# An antibody Fv against a Tsi6 family immunity protein

The target is a Tsi6 family immunity protein from Capnocytophaga, or possibly one domain of it.

Target sequence: MYIPLERNLTRKYFRELLARAIELTEKEIEATPSLLIYKSILNQLYDINKRVVEEGRTFSNEEAHQRYTIGTIAIRYFDGYEGFEYADILTDISYGISKYSNIPES

Starting Fv: VH: QVQLVQSGAEVKKPGSSVKVSCEASGVTFGSYAYSWVRQAPGQGLEWMGGINLVLETANYAQKFQGRVTITADGLTSTVYMELSRLRSEDTAVYFCARRLEAFGTWYFELGIWGQGTMVTVSA VL: DIQMTQSPSSLSASVGDRVTITCRASQSSNLDTNWYQQKPGKAPSLLIFSDSELQSGVPSRFSGSGSGTDFTLTISSLQPEDFATYYCQQSFNYQNTFGQGTKVEIK

A model of the two together, with the target as the first chain:
């Protein structure tokens, strides 16, 4: 069952949401391979996993917004970020980028 | 096969303005960010600013703040750069460039470039 | 703003030489370094993005590396078509900055 990241603000839960978002995005690409928006989201999710999770890079909120658009995409193009789990997960990941290195593991 | 086709060369007097156009062909115009980069004769590349159509924002290099305006027209798939209060030092080739990835942010690898527009400023 | 300083500003080399160009940022950023090639009278072309990723169609003799404030473009075996000017570029605080360029000339 999905819960918002800020209700379980841990590195472990962030990685779980990231893995879930990757899985959901891959399914969308498989269903409609020509849509650039999902390819962009997937590339960003892979980059977040590489830079934030694996390399331990710290991003300020401003730096995260300069590098990643998944939060803006969720709000602007998936029009139902309230109650639409995929959009909510993307928004949570966007929120968590700048917090990851400073929150507990679990 | 994306191409960026720029407007033709311009000769301008000091104190005037110039507006250079950059028409994007092919793919979804509004899904990209675009930049303007200039190069004075014999000099290096200088980023002037850009517009991110996904984020609907424009940002300008501090050097050009207040003199440069970058806009876009979705009906004609065209990005414009207007530089005001021209001086002889503004004589340069002006390039438009597009970010490689759609739906990207202000992260700025510039994968696709226009042919350049020579702007000459002389009395 | 970030300032990008390239070294050397020019070099002369022979076909087959290993060439190294460095770029130093005045401060660290969490945004990656890109590299461009420009031949006279032409627009620049992207060689390397995200510090080390080769753009499609770029030969494998080009490589990029570095982190923090120090970044390097390497050409492992210089070819006749590689004589050009090379620029690094980085973003910081919604600003973009190019290095001053490195001209690679044939000996």
């Amino acid at each position: 069952m999905y819960i918002p990241l800020e209700r379980n603000l841990t590195r472990k839960y962030f990685r779980e949401l990231l893995a879930r978002a990757i899985e959901l995005t891959e399914k969308e690409i498989e269903a409609t391979p020509s849509l650039l928006i999902y390819k962009s989201i997937l590339n960003q999710l892979y980059d977040i996993n590489k830079r934030v999770v694996e390399e331990g890079r710290t991003f300020s909120n401003e730096e995260a917004h300069q590098r990643y658009t998944i939060g803006t995409i969720a709000i602007r193009y998936f029009d139902g970020y309230e109650g639409f789990e995929y959009a909510d997960i993307l928004t949570d990941i966007s929120y968590g980028i700048s917090k990851y290195s400073n929150i507990p593991e679990s | 096969q994306v191409q960026l086709v720029q407007s033709g060369a311009e000769v301008k007097k000091p104190g005037s303005s110039v507006k250079v156009s950059c028409e994007a062909s092919g793919v979804t115009f509004g899904s990209y960010a675009y930049s303007w980069v200039r190069q004075a004769p014999g000099q290096g590349l200088e980023w002037m600013g850009g517009i991110n159509l996904v984020l609907e924002t424009a940002n300008y290099a501090q050097k050009f703040q207040g003199r440069v305006t970058i806009t876009a027209d979705g009906l004609t798939s065209t990005v414009y750069m207007e530089l005001s209060r021209l001086r002889s030092e503004d004589t340069a080739v002006y390039f438009c460039a597009r970010r490689l990835e759609a739906f990207g942010t202000w992260y700025f690898e510039l994968g696709i470039w226009g042919q350049g527009t020579m702007v000459t400023v002389s009395a | 703003d970030i300032q990008m300083t390239q070294s050397p500003s020019s070099l002369s080399a022979s076909v087959g030489d290993r060439v190294t160009i460095t770029c130093r940022a005045s401060q660290s950023s969490n945004l990656d370094t890109n590299w461009y090639q420009q031949k006279p009278g032409k627009a620049p072309s992207l060689l390397i993005f995200s510090d080390s990723e080769l753009q499609s169609g770029v030969p494998s003799r080009f490589s990029g590396s570095g982190s923090g404030t120090d970044f390097t473009l390497t050409i492992s075996s210089l070819q006749p078509e590689d004589f050009a000017t090379y620029y690094c570029q980085q973003s910081f605080n919604y600003q973009n900055t190019f290095g001053q360029g490195t001209k690679v000339e044939i000996k």

The site is mostly helical. It combines the hydrophobic Leu36, Ile37, Ile73 and Tyr77 with a polar stretch around Glu63, Gln66 and Arg67, and further positive charge at Lys50, Arg51 and the loop residue Arg57.

Binder residues carry H: for the heavy chain or L: for the light, and target residues have no prefix. Numbering is sequential along each chain, not by an antibody scheme. All structures and binding changes here come from a computational model, and none is measured. Each mutant is built on the running best and compared with it.

## The light chain and its heavy-chain neighbours

H:S31M + L:L31G is predicted to be beneficial. In CDR-H1, H:Met31 brushes Leu36, where serine had no steady contact. In CDR-L1, glycine gives up the leucine's packing against Gln66, while L:Asp51 gains a salt bridge to Arg51 and L:Asn93 a hydrogen bond to Gln66. Removing bulk may let the light chain settle better, though neither replacement can be credited alone. This mutant becomes the running best.

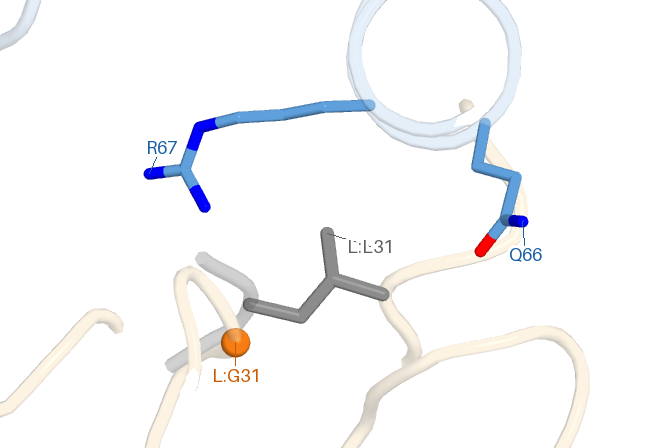
L:L31G near Gln66 and Arg67, with the old side chain in gray, the new in orange and target residues in blue. The close-ups each come from a single predicted structure, whose polar contacts are dashed; the text follows the consensus of the predictions, so the two can differ.

With L:D51S, predicted affinity falls. Serine at this CDR-L2 position loses the salt bridge to Arg51, and L:Asp32 loses its own bridge to that arginine. A neutral hydroxyl seems a poor substitute for a carboxylate beside this basic patch, so the aspartate stays.

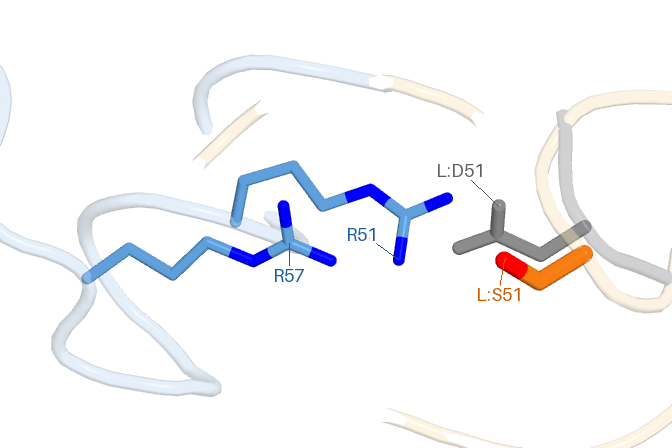
L:D51S with the target's Arg51 and Arg57.

H:G104A leaves predicted binding essentially unchanged. Glycine and alanine both just graze Thr69 from CDR-H3, so the methyl group appears to be tolerated without adding anything. Glycine is kept.

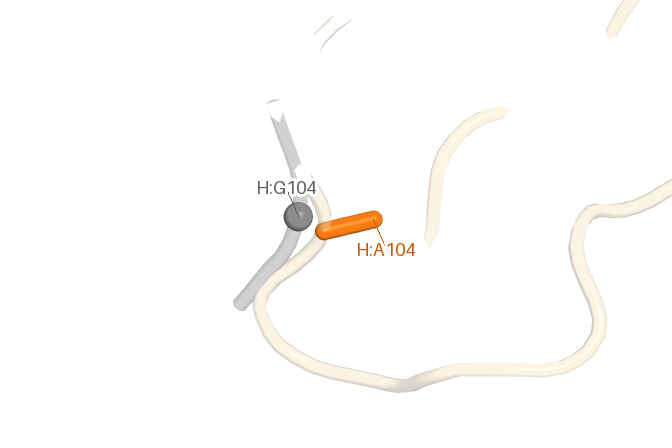
H:G104A, with no target residue close enough to be drawn.

L:D32E gives a predicted loss and is dropped. The CDR-L1 aspartate bridges both Arg51 and Arg67, whereas glutamate holds only Arg67. H:Phe103 also loses its backbone hydrogen bond to Thr69, and new bonds from L:Ser50 and L:Tyr94 evidently do not compensate. Since the charge is the same, the extra methylene probably misplaces the carboxylate.

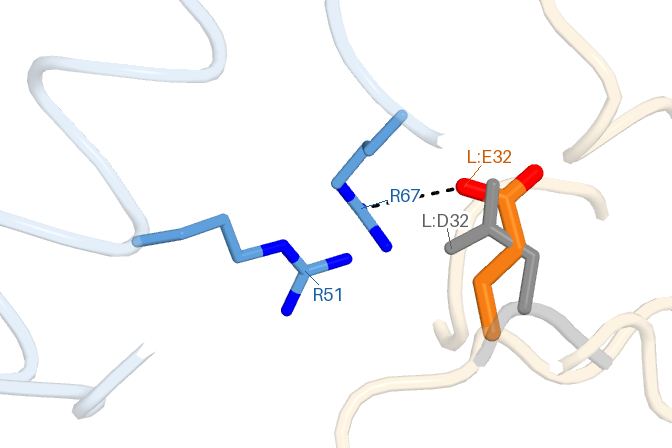
L:D32E with Arg51 and Arg67.

## CDR-H2 and the surrounding loops

Predicted binding is improved by H:V54M + H:L55F. Methionine keeps the valine's backbone hydrogen bond to Arg76 and adds packing against Thr72, while phenylalanine lies against Thr69 and Thr72 as leucine did. The larger side chains plausibly cover this helix face better, despite lost contacts from H:Thr28 to Leu36 and H:Trp106 to Gln66. The pair joins the running best.

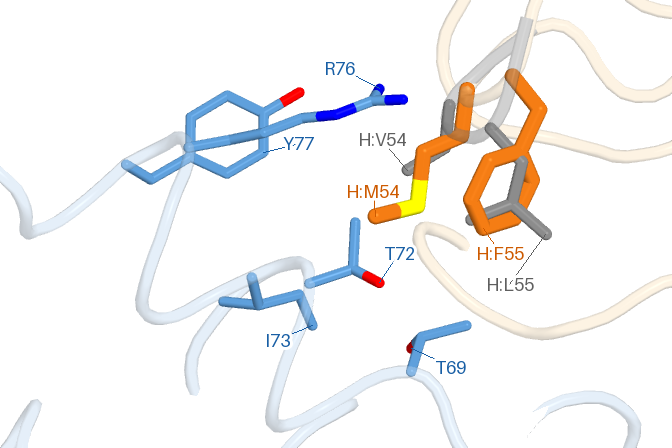
H:V54M + H:L55F beside Thr69, Thr72, Ile73, Arg76 and Tyr77.

H:A102D + L:F92Y is predicted to be deleterious. In CDR-H3, alanine rests against Leu36 and bonds to Ser40 through its backbone, and aspartate retains only a faint touch on Ser40. In CDR-L3, tyrosine keeps the phenylalanine's packing with Glu63 and adds a hydrogen bond. A charge beside hydrophobic Leu36 is the likelier culprit, but the effects are not separated, and both replacements are discarded.

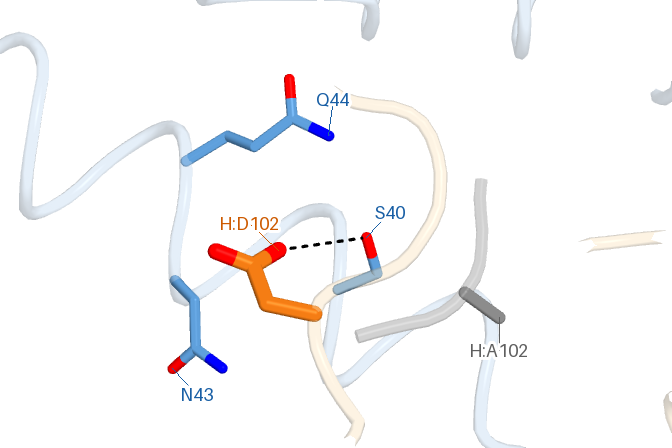
H:A102D near Ser40, Asn43 and Gln44, with the old binder laid onto the new pose.

For H:T28G + L:S91Y, the prediction is neutral. Neither residue at H:28 holds a steady target contact in this comparison. The CDR-L3 tyrosine reaches Gln66 with a hydrogen bond that serine lacked, but L:Asn93 loses its backbone bond to that glutamine and L:Phe92 leaves Glu63. It looks like an even trade, and the running best stands.

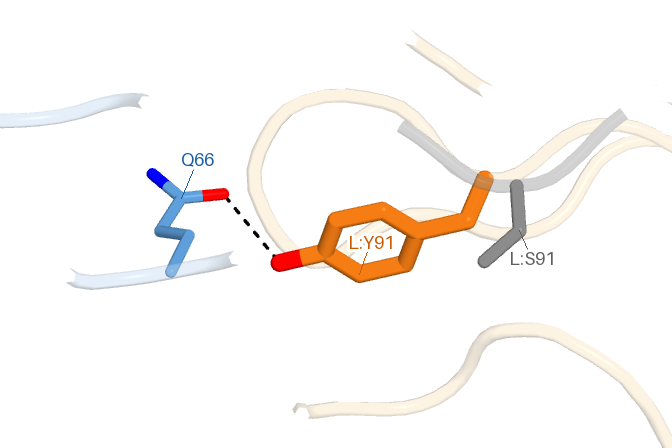
L:S91Y with Gln66.

Predicted binding is reduced by H:F55M + H:G104K, which is not kept. Methionine only skims Thr69, where the ring covered both Thr69 and Thr72. Lysine, much larger than the glycine, leans against Gln44, and the loop's contacts shift: H:Phe103 gains backbone bonds to Ser40 and Gln44, while H:Ala102 leaves Leu36. Either thinner CDR-H2 packing or a displaced CDR-H3 could account for the loss.

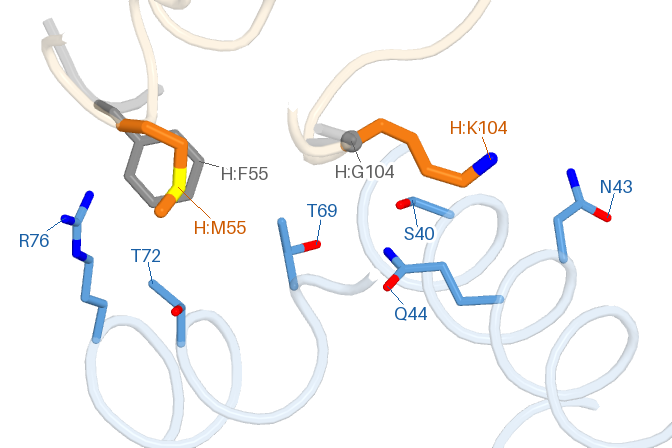
H:F55M + H:G104K among Ser40, Asn43, Gln44, Thr69, Thr72 and Arg76.

## CDR-H1, CDR-H3 and the surface around Leu36

H:Y32I + L:G31N produces a large predicted loss and is set aside. Locally little changes: isoleucine drops the CDR-H1 tyrosine's light touch on Leu36, and asparagine, like glycine, only grazes Arg67. Yet H:Phe103 loses its packing with Ile37 and Tyr77 and its backbone bond to Thr69. The cost therefore seems indirect, coming through the seating of CDR-H3.

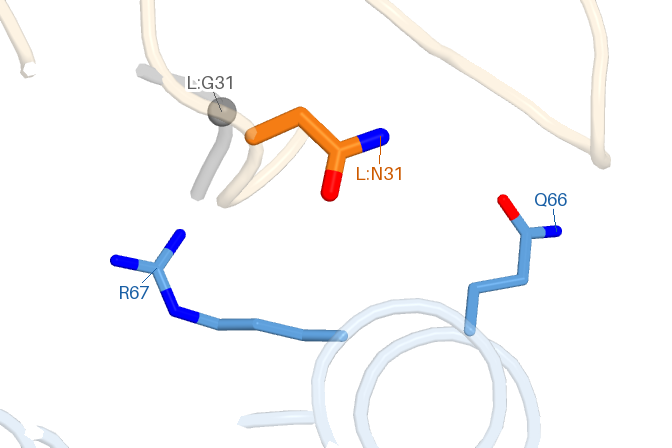
L:G31N near Gln66 and Arg67.

Predicted affinity falls with H:F103M. Methionine preserves the backbone bond to Thr69 and the packing with Ile37 and Tyr77, but trades Leu36 for Ile73. A flexible chain probably fills this hydrophobic surface less well than a broad, rigid ring, and phenylalanine remains.

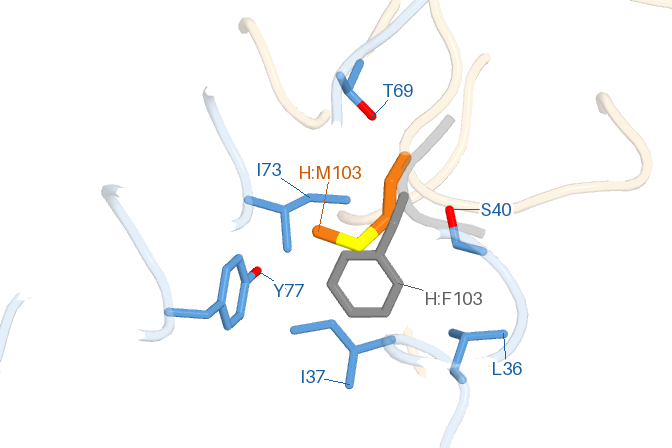
H:F103M amid Leu36, Ile37, Ser40, Thr69, Ile73 and Tyr77.

H:F103N + L:N93D is predicted to be strongly deleterious and goes no further. Asparagine abandons all the phenylalanine's contacts and merely brushes Ser40 and Gln44. In CDR-L3, aspartate keeps the backbone bond to Gln66 but loses the side-chain bond. The loss exceeds that of H:F103M, consistent with a need for hydrophobic bulk at H:103, although the light-chain replacement may contribute.

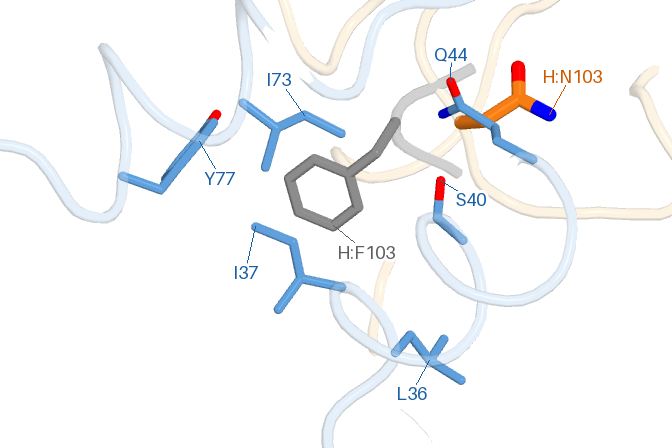
H:F103N with Leu36, Ile37, Ser40, Gln44, Ile73 and Tyr77.

H:Y32L alone sharply reduces predicted binding, so tyrosine stays. The only direct contact lost is the marginal one with Leu36, but H:Phe103 also leaves Leu36 and loses its Thr69 bond, and H:Thr105 loses its bond to the Gln66 backbone. Together with the isoleucine mutant, this suggests that the tyrosine supports CDR-H3 in a way these aliphatic side chains cannot.

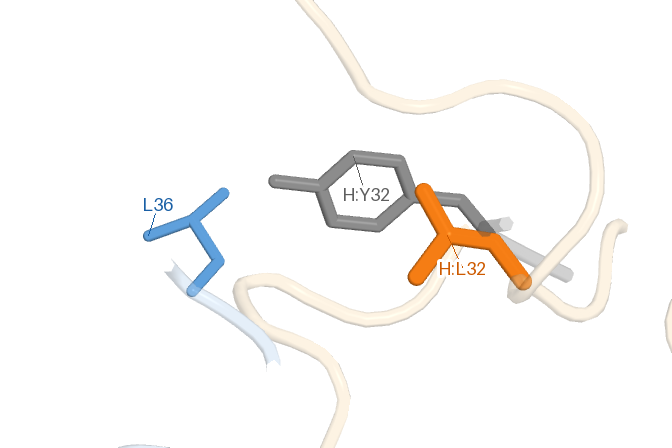
H:Y32L beside Leu36.

## The surface from Arg57 to Thr69

H:F108L makes no appreciable difference to predicted binding and is not adopted. The CDR-H3 ring lies against Arg67, whereas leucine has no steady target contact. Even with L:Asn93 losing its backbone bond to Gln66, the outcome is about the same, so this ring contact appears dispensable.

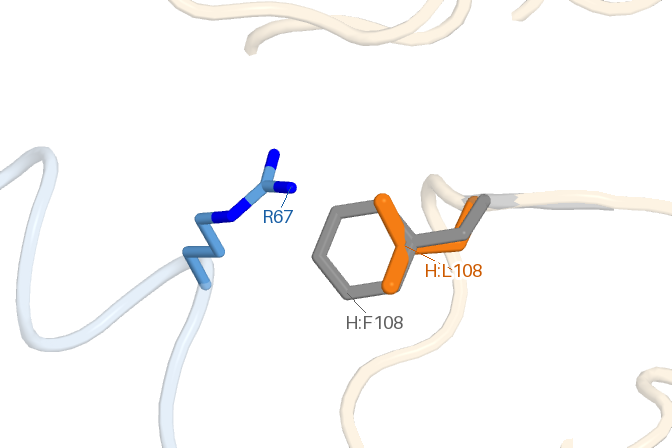
H:F108L near Arg67.

Predicted affinity rises with H:T105G. Threonine hydrogen-bonds to the backbone of Gln66 and Arg67 and nestles along Gln66 to Thr69, while glycine keeps only light contact. H:Phe55 also slips off Thr72. In return, H:Trp106 regains a backbone-to-backbone bond with Gln66, and L:Tyr94 bonds to Glu62. The contacts alone do not explain the gain, but glycine may let CDR-H3 fit the helix with less strain. This becomes the running best.

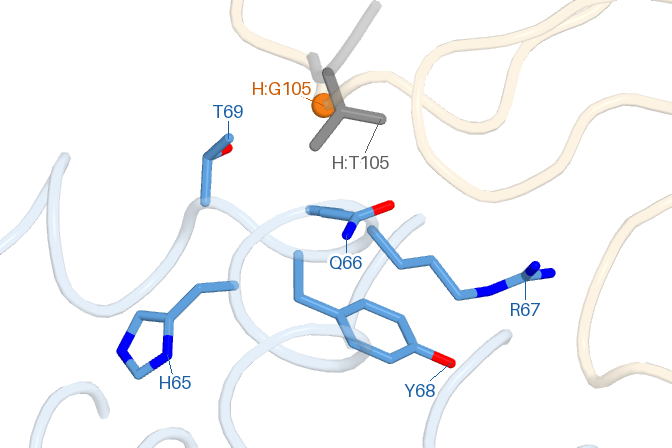
H:T105G alongside His65, Gln66, Arg67, Tyr68 and Thr69.

H:Y32L + L:N30V brings a predicted loss and is not carried forward. Leucine again loses the touch on Leu36. In CDR-L1, valine keeps the Phe59 packing and the backbone bond to Arg57, and adds contacts with Arg57, Glu63 and Arg67, but cannot make the asparagine's hydrogen bonds to Glu63 and the Thr58 backbone. Because H:Y32L was already costly on an earlier background, valine's own effect is uncertain.

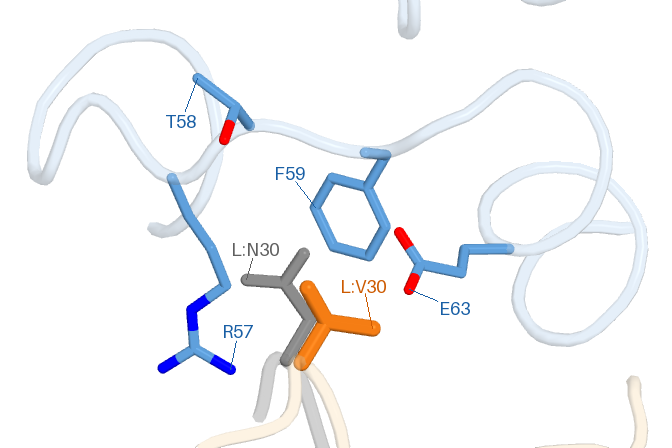
L:N30V with Arg57, Thr58, Phe59 and Glu63.

L:N30D is predicted to be deleterious, and asparagine is retained. Aspartate has nearly the same shape and keeps the Phe59 packing and Arg57 backbone bond, but loses the hydrogen bonds to Thr58 and Glu63. It also puts a negative charge close to Glu63, and L:Phe92 loses contact with that glutamate. The position probably needs a neutral hydrogen-bond donor.

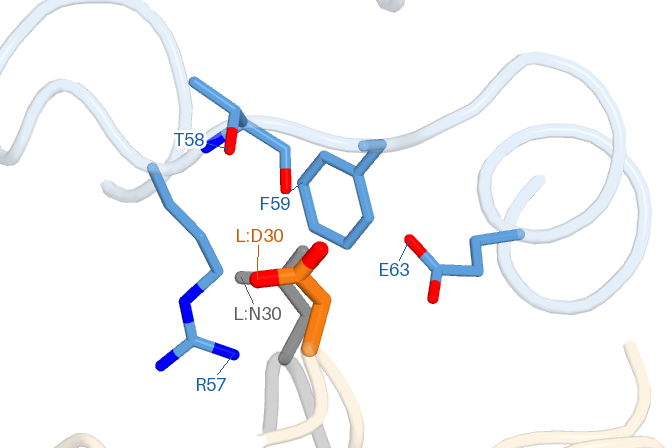
L:N30D with Arg57, Thr58, Phe59 and Glu63.

## The interface as a whole

The best design overall carries H:S31M + H:V54M + H:L55F + H:T105G + L:L31G. Its predicted binding is far better than that of the starting Fv, and the interface is modelled with confidence.

Final Fv: VH: QVQLVQSGAEVKKPGSSVKVSCEASGVTFGMYAYSWVRQAPGQGLEWMGGINLMFETANYAQKFQGRVTITADGLTSTVYMELSRLRSEDTAVYFCARRLEAFGGWYFELGIWGQGTMVTVSA VL: DIQMTQSPSSLSASVGDRVTITCRASQSSNGDTNWYQQKPGKAPSLLIFSDSELQSGVPSRFSGSGSGTDFTLTISSLQPEDFATYYCQQSFNYQNTFGQGTKVEIK

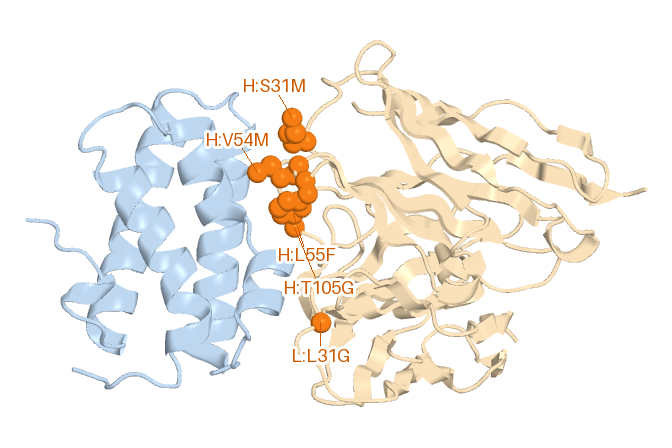
The whole final complex, with the target in pale blue, the binder in pale orange and side chains that differ from the start as orange spheres.

On the heavy chain, the predictions favor an aromatic ring at H:103 against Leu36, Ile37 and Tyr77, with small H:Ala102 beside it and H:Tyr32 as an apparent support. They favor the methionine and phenylalanine pair at H:54 and H:55 over Thr69 and Thr72, and glycine at H:105, where the neighbouring H:Trp106 backbone meets Gln66.

On the light chain, they favor aspartates at L:32 and L:51 facing Arg51, Arg57 and Arg67, and a neutral amide at L:30 for Thr58 and Glu63. L:Asn93 and L:Tyr94 supply hydrogen bonds to Gln66 and Glu62. Glycine at L:31 and methionine at H:31 are supported only as a pair.

The predictions argue against replacing the rings at H:32 and H:103 with aliphatic side chains, lengthening L:Asp32, neutralizing L:Asp51, or placing an acid at L:30 beside Glu63. Less certainly, since each came with another replacement, they disfavor a polar residue at H:103, a charge at H:102 and a long lysine at H:104.